# Reshaping a helical minibinder against a hydrogenase maturation protease

The starting design was a 93-residue minibinder that laid two helices against a hydrogenase maturation protease from a Terriglobia bacterium. All structures here are models, and computation rather than experiment decided whether each change strengthened binding, weakened it or left it alone.

Target sequence: MEASTENDRVAIRVLGLGNEILADDAFGILAAREVEHAYGAQVEFRCSSSAGFGLLDDLLGATRLLVVDTIITGSAKPGTVYVFTSDQVDTAPGGSPHFLGLFEVVELARRLHLPVPEQTTIIAVEAADSTTAGGPIHPDVLSAIPEVVERAGQRLGIGSPGRIERYENGLPMASQNLLA

Starting binder: GLTPEEEEELEREAAPFLRENNKVIQRYFRLMRRLAELQRRARRLAGERGEEAPGEDVEEMRELEARMAALEPELLRRLAEWRRRKAERERRR

Predicted complex (target, then binder):
């Protein structure tokens, strides 16, 4: 029960949310891994299929936290990127993104004096289908990865990314180029 | 898909440890949401109409803060236990 110290905190965590079995619902995990790949050791990667309070331990101990997930609003084309910060919870419409509970969990942890992040950002991408078991991630959703990586760097205040994986027809471009 | 009630039930079944703490957490969140609503109303009255919050609202906000504070020690104990169980499970993988 030794309390966390400054040496036990990580500077930057990217948390991918989703379920790799459910079509577009796997995107958050993939995109968060691409953020880690692009920025290297500066970023701690973590993933989870939990929601709400179940994410509490995944939130604690990072100074800057980026959460990557999908969202289905029905109001935008698949692949549309949204960025939410903790001070924007009041601007979410009724029936807001399923991440509203996330900021409530952060607020609970803050009131309990737990080591919450100083900055929490959610990058959400409009999905086409997050409920069908199996199947590939929609190509338009996959095409959002470069923007997610770019927005992640901007929000986390870190420099130029390394390699950014691009996708065409549901496959990584690097894989497709080898077959050409 | 699933109705909201069916989704909530599935989450409870998939995360049985969180189900054990759900009543206290839900109670705390209800208090927090009510407090936030009153605070938003107070800000709106002050900003848009130059009015102070009604005394009844001020009294309710104080009571909500007290009730939330009363729940916090139990929440901390349950959270510490949950984190301990999770860490132990991860070591046994």
């Amino acid at each position: 029960m030794e309390a966390s110290t400054e040496n036990d905190r990580v500077a930057i965590r990217v948390l991918g949310l989703g379920n790799e079995i459910l079509a577009d619902d796997a995107f958050g995990i993939l995109a968060a891994r691409e953020v880690e790949h692009a920025y290297g050791a500066q970023v701690e990667f973590r993933c989870s299929s939990s929601a709400g309070f179940g994410l509490l331990d995944d939130l604690l101990g990072a100074t800057r936290l980026l959460v990557v997930d999908t969202i289905i609003t029905g109001s935008a084309k698949p692949g549309t990127v949204y960025v939410f910060t903790s001070d924007q919870v009041d601007t979410a419409p009724g029936g807001s993104p399923h991440f509203l509970g996330l900021f409530e969990v952060v607020e609970l942890a803050r009131r309990l004096h737990l080591p919450v992040p100083e900055q929490t950002t959610i990058i959400a991408v409009e999905a086409a289908d997050s409920t069908t078991a199996g199947g590939p991630i929609h190509p338009d959703v996959l095409s959002a990865i470069p923007e997610v990586v770019e927005r992640a760097g901007q929000r986390l205040g870190i420099g130029s990314p390394g390699r950014i994986e691009r996708y065409e027809n549901g496959l990584p471009m690097a894989s497709q180029n080898l077959l050409a | 898909g699933l109705t909201p009630e069916e989704e909530e039930e599935l989450e409870r079944e998939a995360a049985p440890f969180l189900r054990e703490n759900n009543k206290v957490i839900q109670r705390y969140f209800r208090l927090m949401r009510r407090l936030a609503e009153l605070q938003r109303r107070a800000r709106r009255l002050a900003g848009e109409r130059g009015e102070e919050a009604p005394g009844e609202d001020v009294e309710e906000m104080r009571e909500l803060e007290a009730r939330m504070a009363a729940l916090e020690p139990e929440l901390l104990r349950r959270l510490a236990e949950w984190r301990r169980r999770k860490a132990e499970r991860e070591r046994r993988r």

On the binder's first helix, I25 rested against target F53, while Y28, F29 and M32 covered a stretch of target helix made up of E104, V105, E107 and L108. Binder R33 formed a salt bridge with target E104.

On the second helix, binder M68 lay against target R111, E72 and L76 met target L112, and L79 sat on target F53 and L56. Further along, binder R83 and K86 paired with the negative charge of target D57.

Every substitution below is in the binder, and each variant was built from the running best and compared with it.

## 1. L75N

L75N was strongly disfavored by the calculation. The original leucine, on the second helix, only grazed target L108 and L112, yet with asparagine there the binder could no longer be placed with confidence. Asparagine is polar and a poor helix former, so it may have been ill suited both to the helix and to those greasy neighbors. The starting design remained the running best.

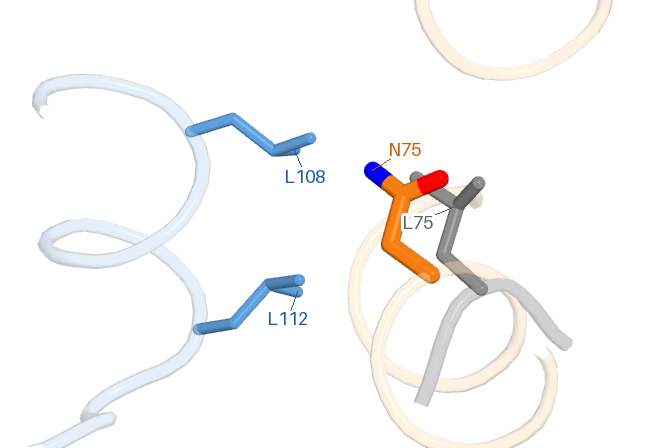
L75N near target L108 and L112, with the variant overlaid on the earlier pose; in the close-ups the old side chain is gray, the new one orange and target residues blue. The close-ups each come from a single predicted structure, whose polar contacts are dashed; the text follows the consensus of the predictions, so the two can differ.

## 2. M32K

M32K was predicted to diminish binding sharply. Methionine had reached from the first helix to lie against target E104 and E107. Lysine might look like a natural partner for glutamates, but this variant had no reliable pose. One reading is that the position called for a flexible, uncharged side chain lying along the glutamates' carbon stems. The substitution was dropped.

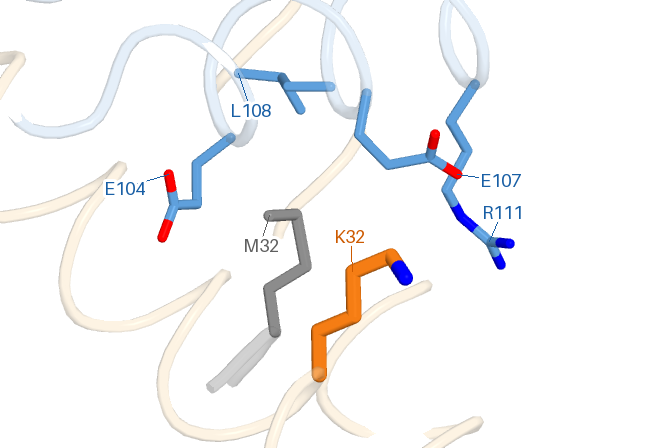
M32K beside target E104, E107, L108 and R111.

## 3. R43N/E65Q

The calculation weighed heavily against R43N/E65Q. Binder R43, on the first helix, had made no lasting contact with the target, and E65, on the second, only brushed target R111. Replacing both charges with neutral amides left the binding pose uncertain. Such faint contacts hardly explain the loss, and it could not be assigned to either substitution. Neither was kept.

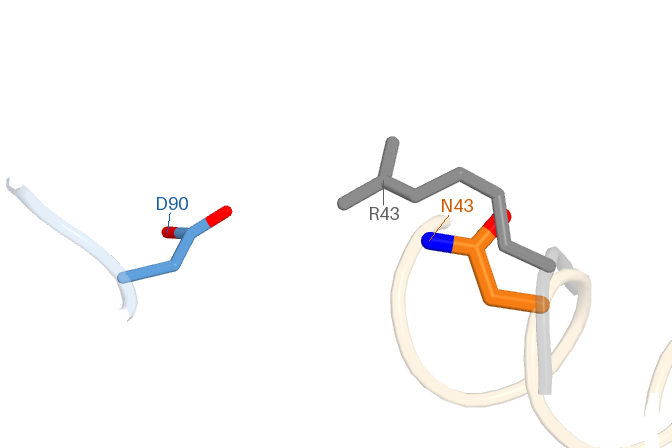
R43N near target D90, with the variant overlaid on the earlier pose.

## 4. E72I/R83Q

With E72I/R83Q, predicted binding fell steeply. On the second helix, E72 had leaned on target L112, and R83 had both rested against target D57 and formed a salt bridge with it. The variant yielded no trustworthy pose. Glutamine cannot reproduce that charge pairing, which is a plausible cost, but swapping an acid for a branched hydrophobe at 72 may also have mattered. The starting design stayed in place.

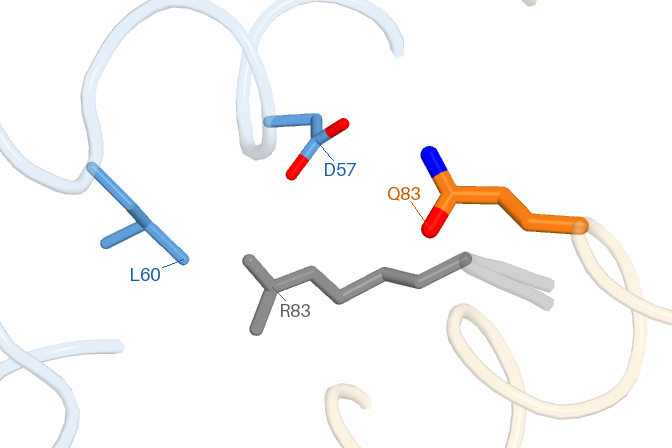
R83Q near target D57 and L60, with the variant overlaid on the earlier pose.

## 5. L10A/E56A

L10A/E56A was favored by the calculation. Neither binder position, 10 on the first helix or 56 on the second, touched the target consistently before or after. Elsewhere, binder F29 lost its contact with target V105, so the contacts offer no explanation for the gain. Alanine suits helices, and one or both substitutions may have helped the binder's own fold. The pair was carried forward as the new running best.

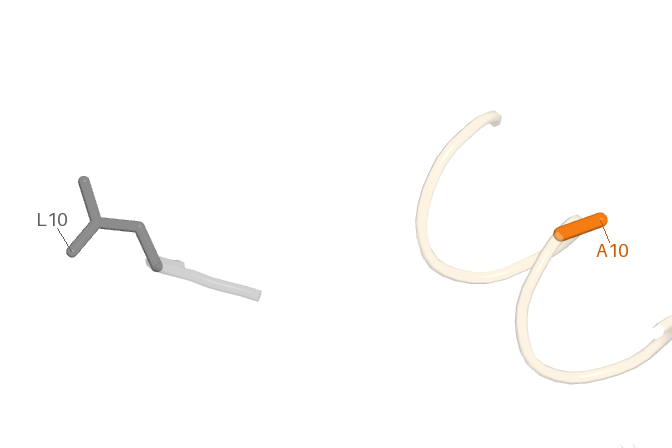
L10A, with the old binder overlaid on the new pose and no target residue close enough to draw.

## 6. F17Y

F17Y was predicted to boost binding substantially. In the running best, this first-helix phenylalanine had nestled against target G52, L100, G101, L102 and V105. Tyrosine made no sustained target contact, and the binder shifted. Binder I25 gained target G52, F29 regained V105, and L75 moved from target L112 to F53.

The added hydroxyl may have been unwelcome in that nonpolar patch, tipping the binder toward a seating that served its other side chains better. Giving up contacts at one position need not hurt the interface as a whole. F17Y joined the two alanines in the running best.

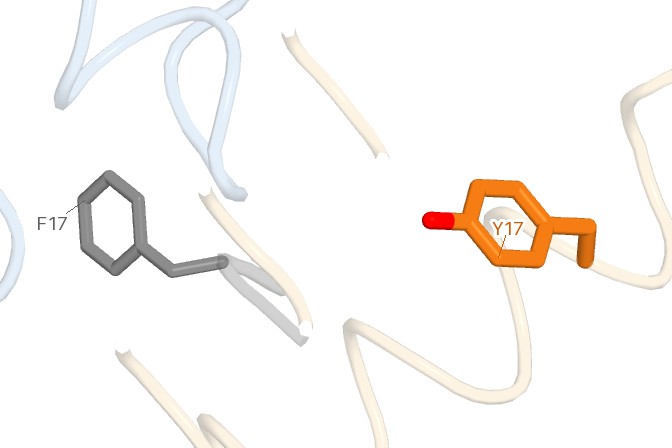
F17Y, with the old binder overlaid on the new pose and no target residue within drawing range.

## 7. R78E/K86Q

R78E/K86Q was heavily disfavored by the calculation. On the second helix, R78 had lain against target F53 and K86 had formed a salt bridge with target D57. Neither replacement stayed in touch with the target. The pose moved, taking binder L75 from target F53 back to L112, and a new salt bridge between binder E65 and target R111 did not compensate.

Arginine can lie flat on an aromatic ring and lysine complements aspartate, so either loss could have been costly. The pair was discarded.

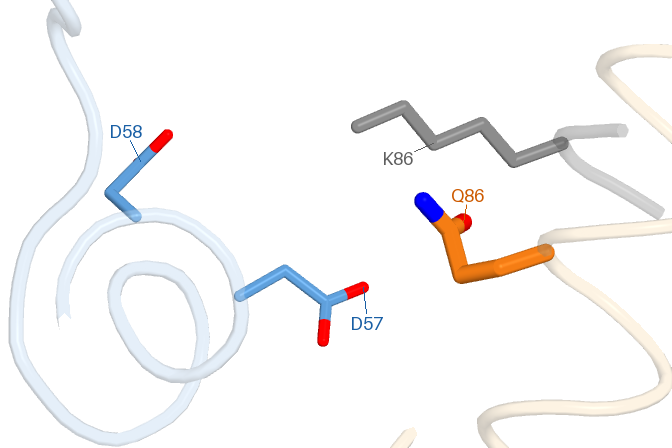
K86Q near target D57 and D58.

## 8. I25V/M32F

A large drop in predicted binding followed I25V/M32F. Valine kept the isoleucine's contacts with target G52 and F53. At 32, methionine had by now reached target L108 as well as E104 and E107, whereas phenylalanine met only the glutamates. A rigid ring may have followed this surface less well than a flexible chain, though the smaller valine could share the blame. Both were left behind.

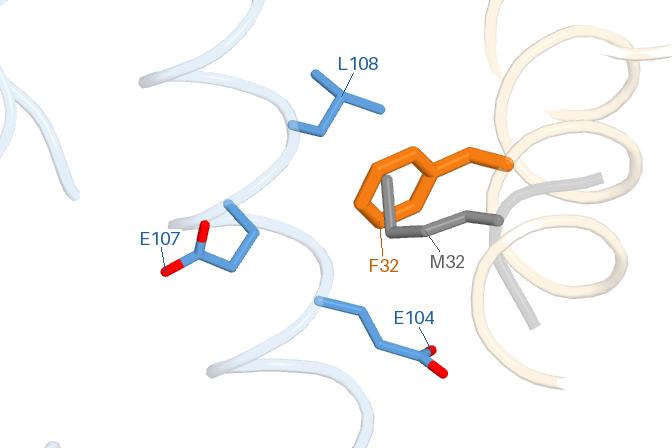
M32F beside target E104, E107 and L108.

## 9. F29L

F29L left predicted binding essentially unchanged. Leucine still met target E104 and L108 but no longer reached V105, while binder L75 picked up target L112. An aromatic ring therefore seemed unnecessary at this first-helix position, where a smaller hydrophobe could do much the same job. With nothing gained, the running best kept F29.

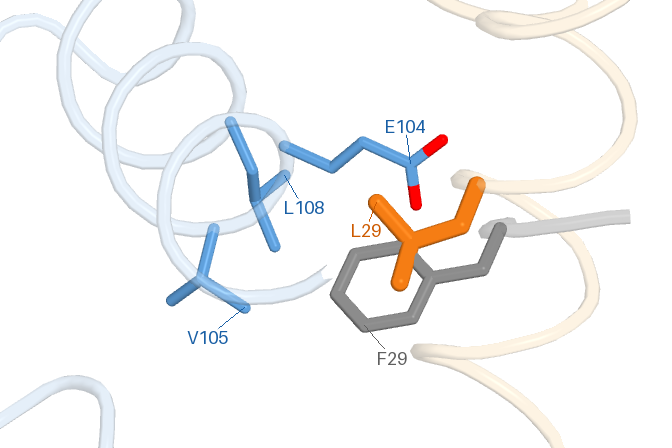
F29L against target E104, V105 and L108.

## 10. R78W

The calculation disfavored R78W. Tryptophan touched target F53, as arginine had, but the binder shifted around it. Binder N21 and L75 both came off F53, and I25 lost target G52. In exchange, L75 met target L112 and E65 formed a salt bridge with target R111.

The bulky ring system may have kept its own contact at its neighbors' expense. R78E/K86Q had produced a similar rearrangement, suggesting that arginine helped maintain the seating around F53. R78 was retained.

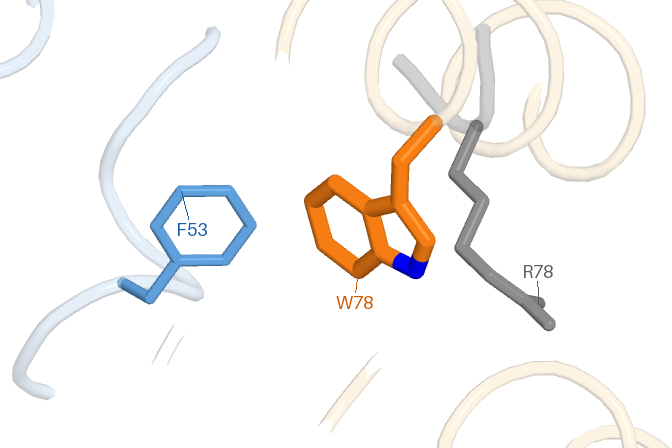
R78W next to target F53.

## 11. F29M

F29M made no appreciable difference in the calculation. Methionine preserved the phenylalanine's contacts with target E104, V105 and L108. Together with the leucine variant, this suggested that position 29 accepted sizable nonpolar side chains of quite different shapes. The running best was unchanged.

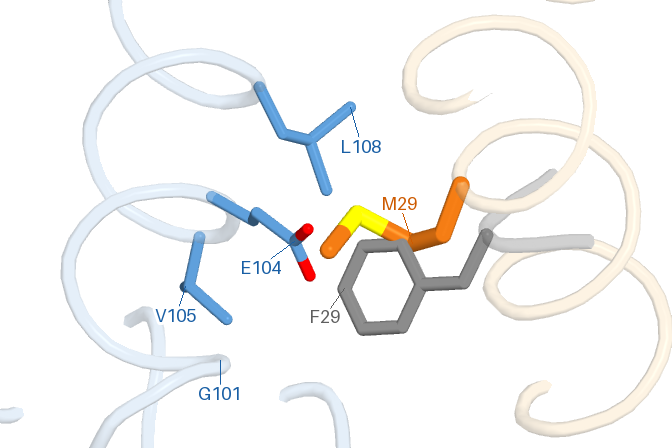
F29M among target G101, E104, V105 and L108.

## 12. I25F

I25F was predicted to diminish binding severely. Isoleucine had fitted against target G52 and F53. Phenylalanine kept F53 but traded G52 for L108, and both L75 and R78 on the binder's second helix lost their hold on F53. The ring was probably too bulky for a spot where several binder side chains converged on the same target residue. It was not adopted.

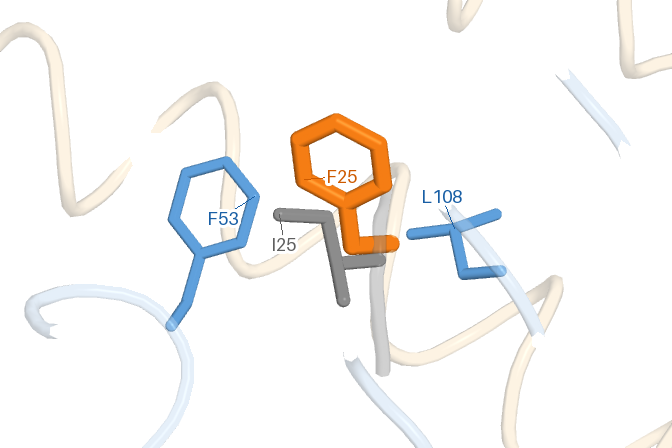
I25F near target F53 and L108, with the old binder overlaid on the new pose.

## 13. L75Y

L75Y was disfavored by the calculation. Leucine had been resting on target F53, and tyrosine extended that reach to target L56, L108 and L112. The broader contact does not account for the outcome. Possibly the ring crowded the interface, or its hydroxyl sat among leucines with no hydrogen-bonding partner. Leucine stayed.

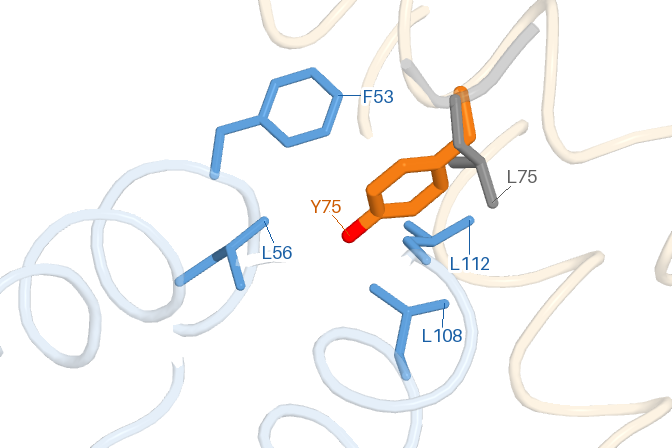
L75Y surrounded by target F53, L56, L108 and L112.

## 14. L75E

Predicted binding was greatly diminished by L75E. Where leucine had met target F53, glutamate left the complex without a dependable pose. Burying a charge among hydrophobic residues is expensive, and asparagine, tyrosine and glutamate had all now fared worse than leucine. The simplest inference was that position 75 preferred a fully nonpolar side chain, and the running best kept one.

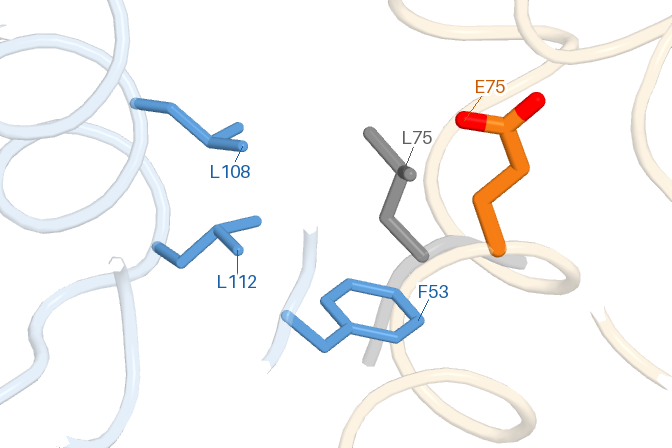
L75E near target F53, L108 and L112, with the variant overlaid on the earlier pose.

## 15. I25K

I25K was roughly neutral for predicted binding. Lysine gave up the isoleucine's close fit against target G52 and F53 and only skimmed G52 and L108. A flexible side chain can bend away and point its charge toward water, which may be why it was tolerated when phenylalanine was not. Avoiding crowding seemed to matter more here than being hydrophobic. I25 was kept.

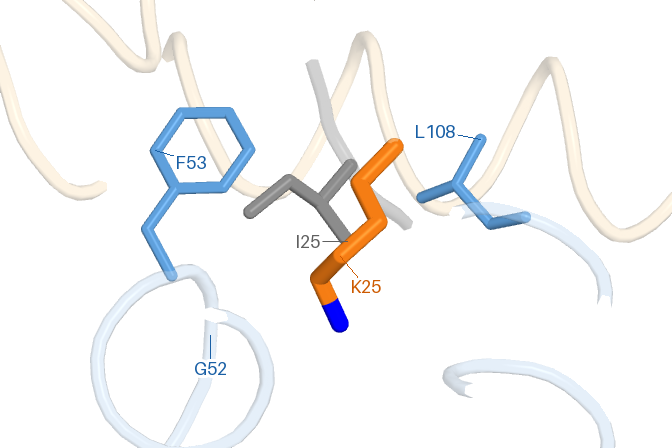
I25K near target G52, F53 and L108.

## 16. L79Y

L79Y was predicted to boost binding. This second-helix leucine had covered target F53, L56 and L114. Tyrosine held on to all of them, extended to target D57 and L60, and formed a hydrogen bond with D57. Binder L75 also regained target L112.

The site lay where a hydrophobic patch met an acidic edge, which probably suited a nonpolar ring with a polar tip. Unlike at position 75, the tyrosine had a hydrogen-bonding partner. L79Y was carried into the running best.

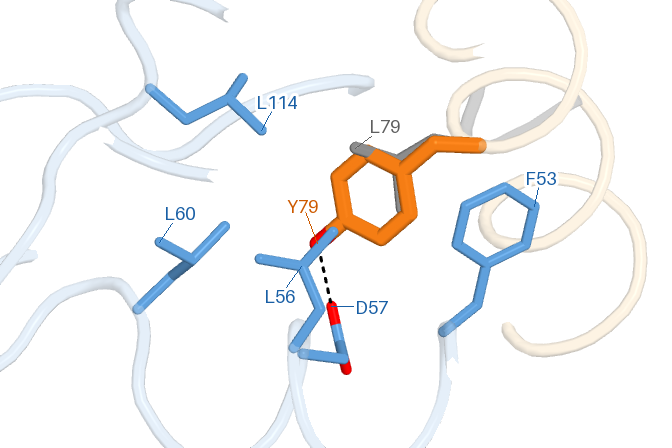
L79Y with target F53, L56, D57, L60 and L114.

## 17. E65F

The calculation strongly disfavored E65F. Glutamate had made only glancing contact with target R111, yet the phenylalanine variant could not be confidently positioned. The contacts say little about why. Both variants that removed this acid did poorly, so its charge may have complemented R111 from a distance or supported the binder's own helices. E65 remained.

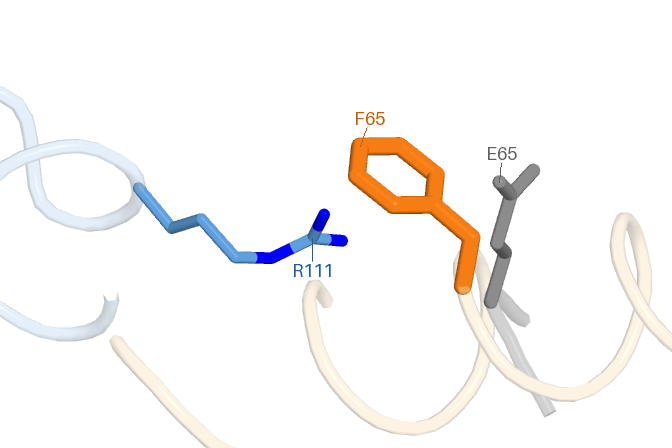
E65F near target R111, with the variant overlaid on the earlier pose.

## 18. R93L

Predicted binding held about level with R93L. The binder's last residue sat in a loop beyond the second helix, and neither arginine nor leucine engaged the target in any lasting way. Its distance from the interface probably made the choice unimportant. The substitution was not carried forward.

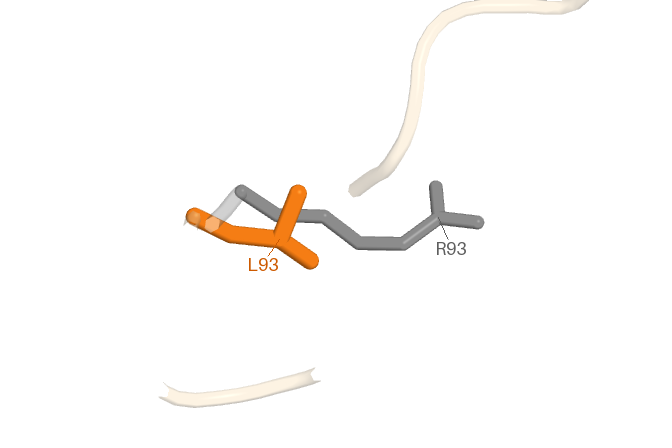
R93L, with no target residue near enough to be shown.

## What this target wants

The best design overall was L10A/F17Y/E56A/L79Y, which had a confidently modelled interface and was strongly favored over the start.

Final binder: GLTPEEEEEAEREAAPYLRENNKVIQRYFRLMRRLAELQRRARRLAGERGEEAPGADVEEMRELEARMAALEPELLRRYAEWRRRKAERERRR

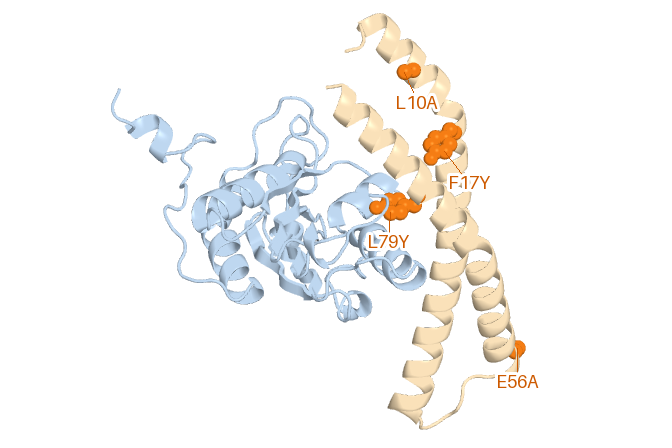
The final complex, with the target in pale blue, the binder in pale orange and the side chains that differ from the start as orange spheres.

The predictions favored a binder gathered around target F53, which was contacted by binder N21, I25, L75, R78, Y79 and W82. That cluster did best with leucine at 75, arginine at 78 and tyrosine at 79, where the ring covered target leucines and the hydroxyl could reach D57. Position 25 accepted isoleucine or lysine. Tyrosine was preferred to phenylalanine at 17, apparently through its effect on the pose.

Along the target helix from E104 to L112, binder Y28, F29, M32, M68 and L76 supplied the packing. Phenylalanine, leucine and methionine all served at 29, while no variant that replaced M32 was favored.

Complementary charges framed this core in the final model. Binder R33 paired with target E104, R43 with D90, E72 with R111, and R83 and K86 with D57. None was changed alone, but every variant that removed one was strongly disfavored, so the predictions favor keeping them, along with E65.

The calculations argued against polar side chains at 75, lysine at 32, and aromatic rings at 25, 65, 75 and 78. Extra bulk was favored at 79, where the target offered both a nonpolar surface and a hydrogen-bonding partner.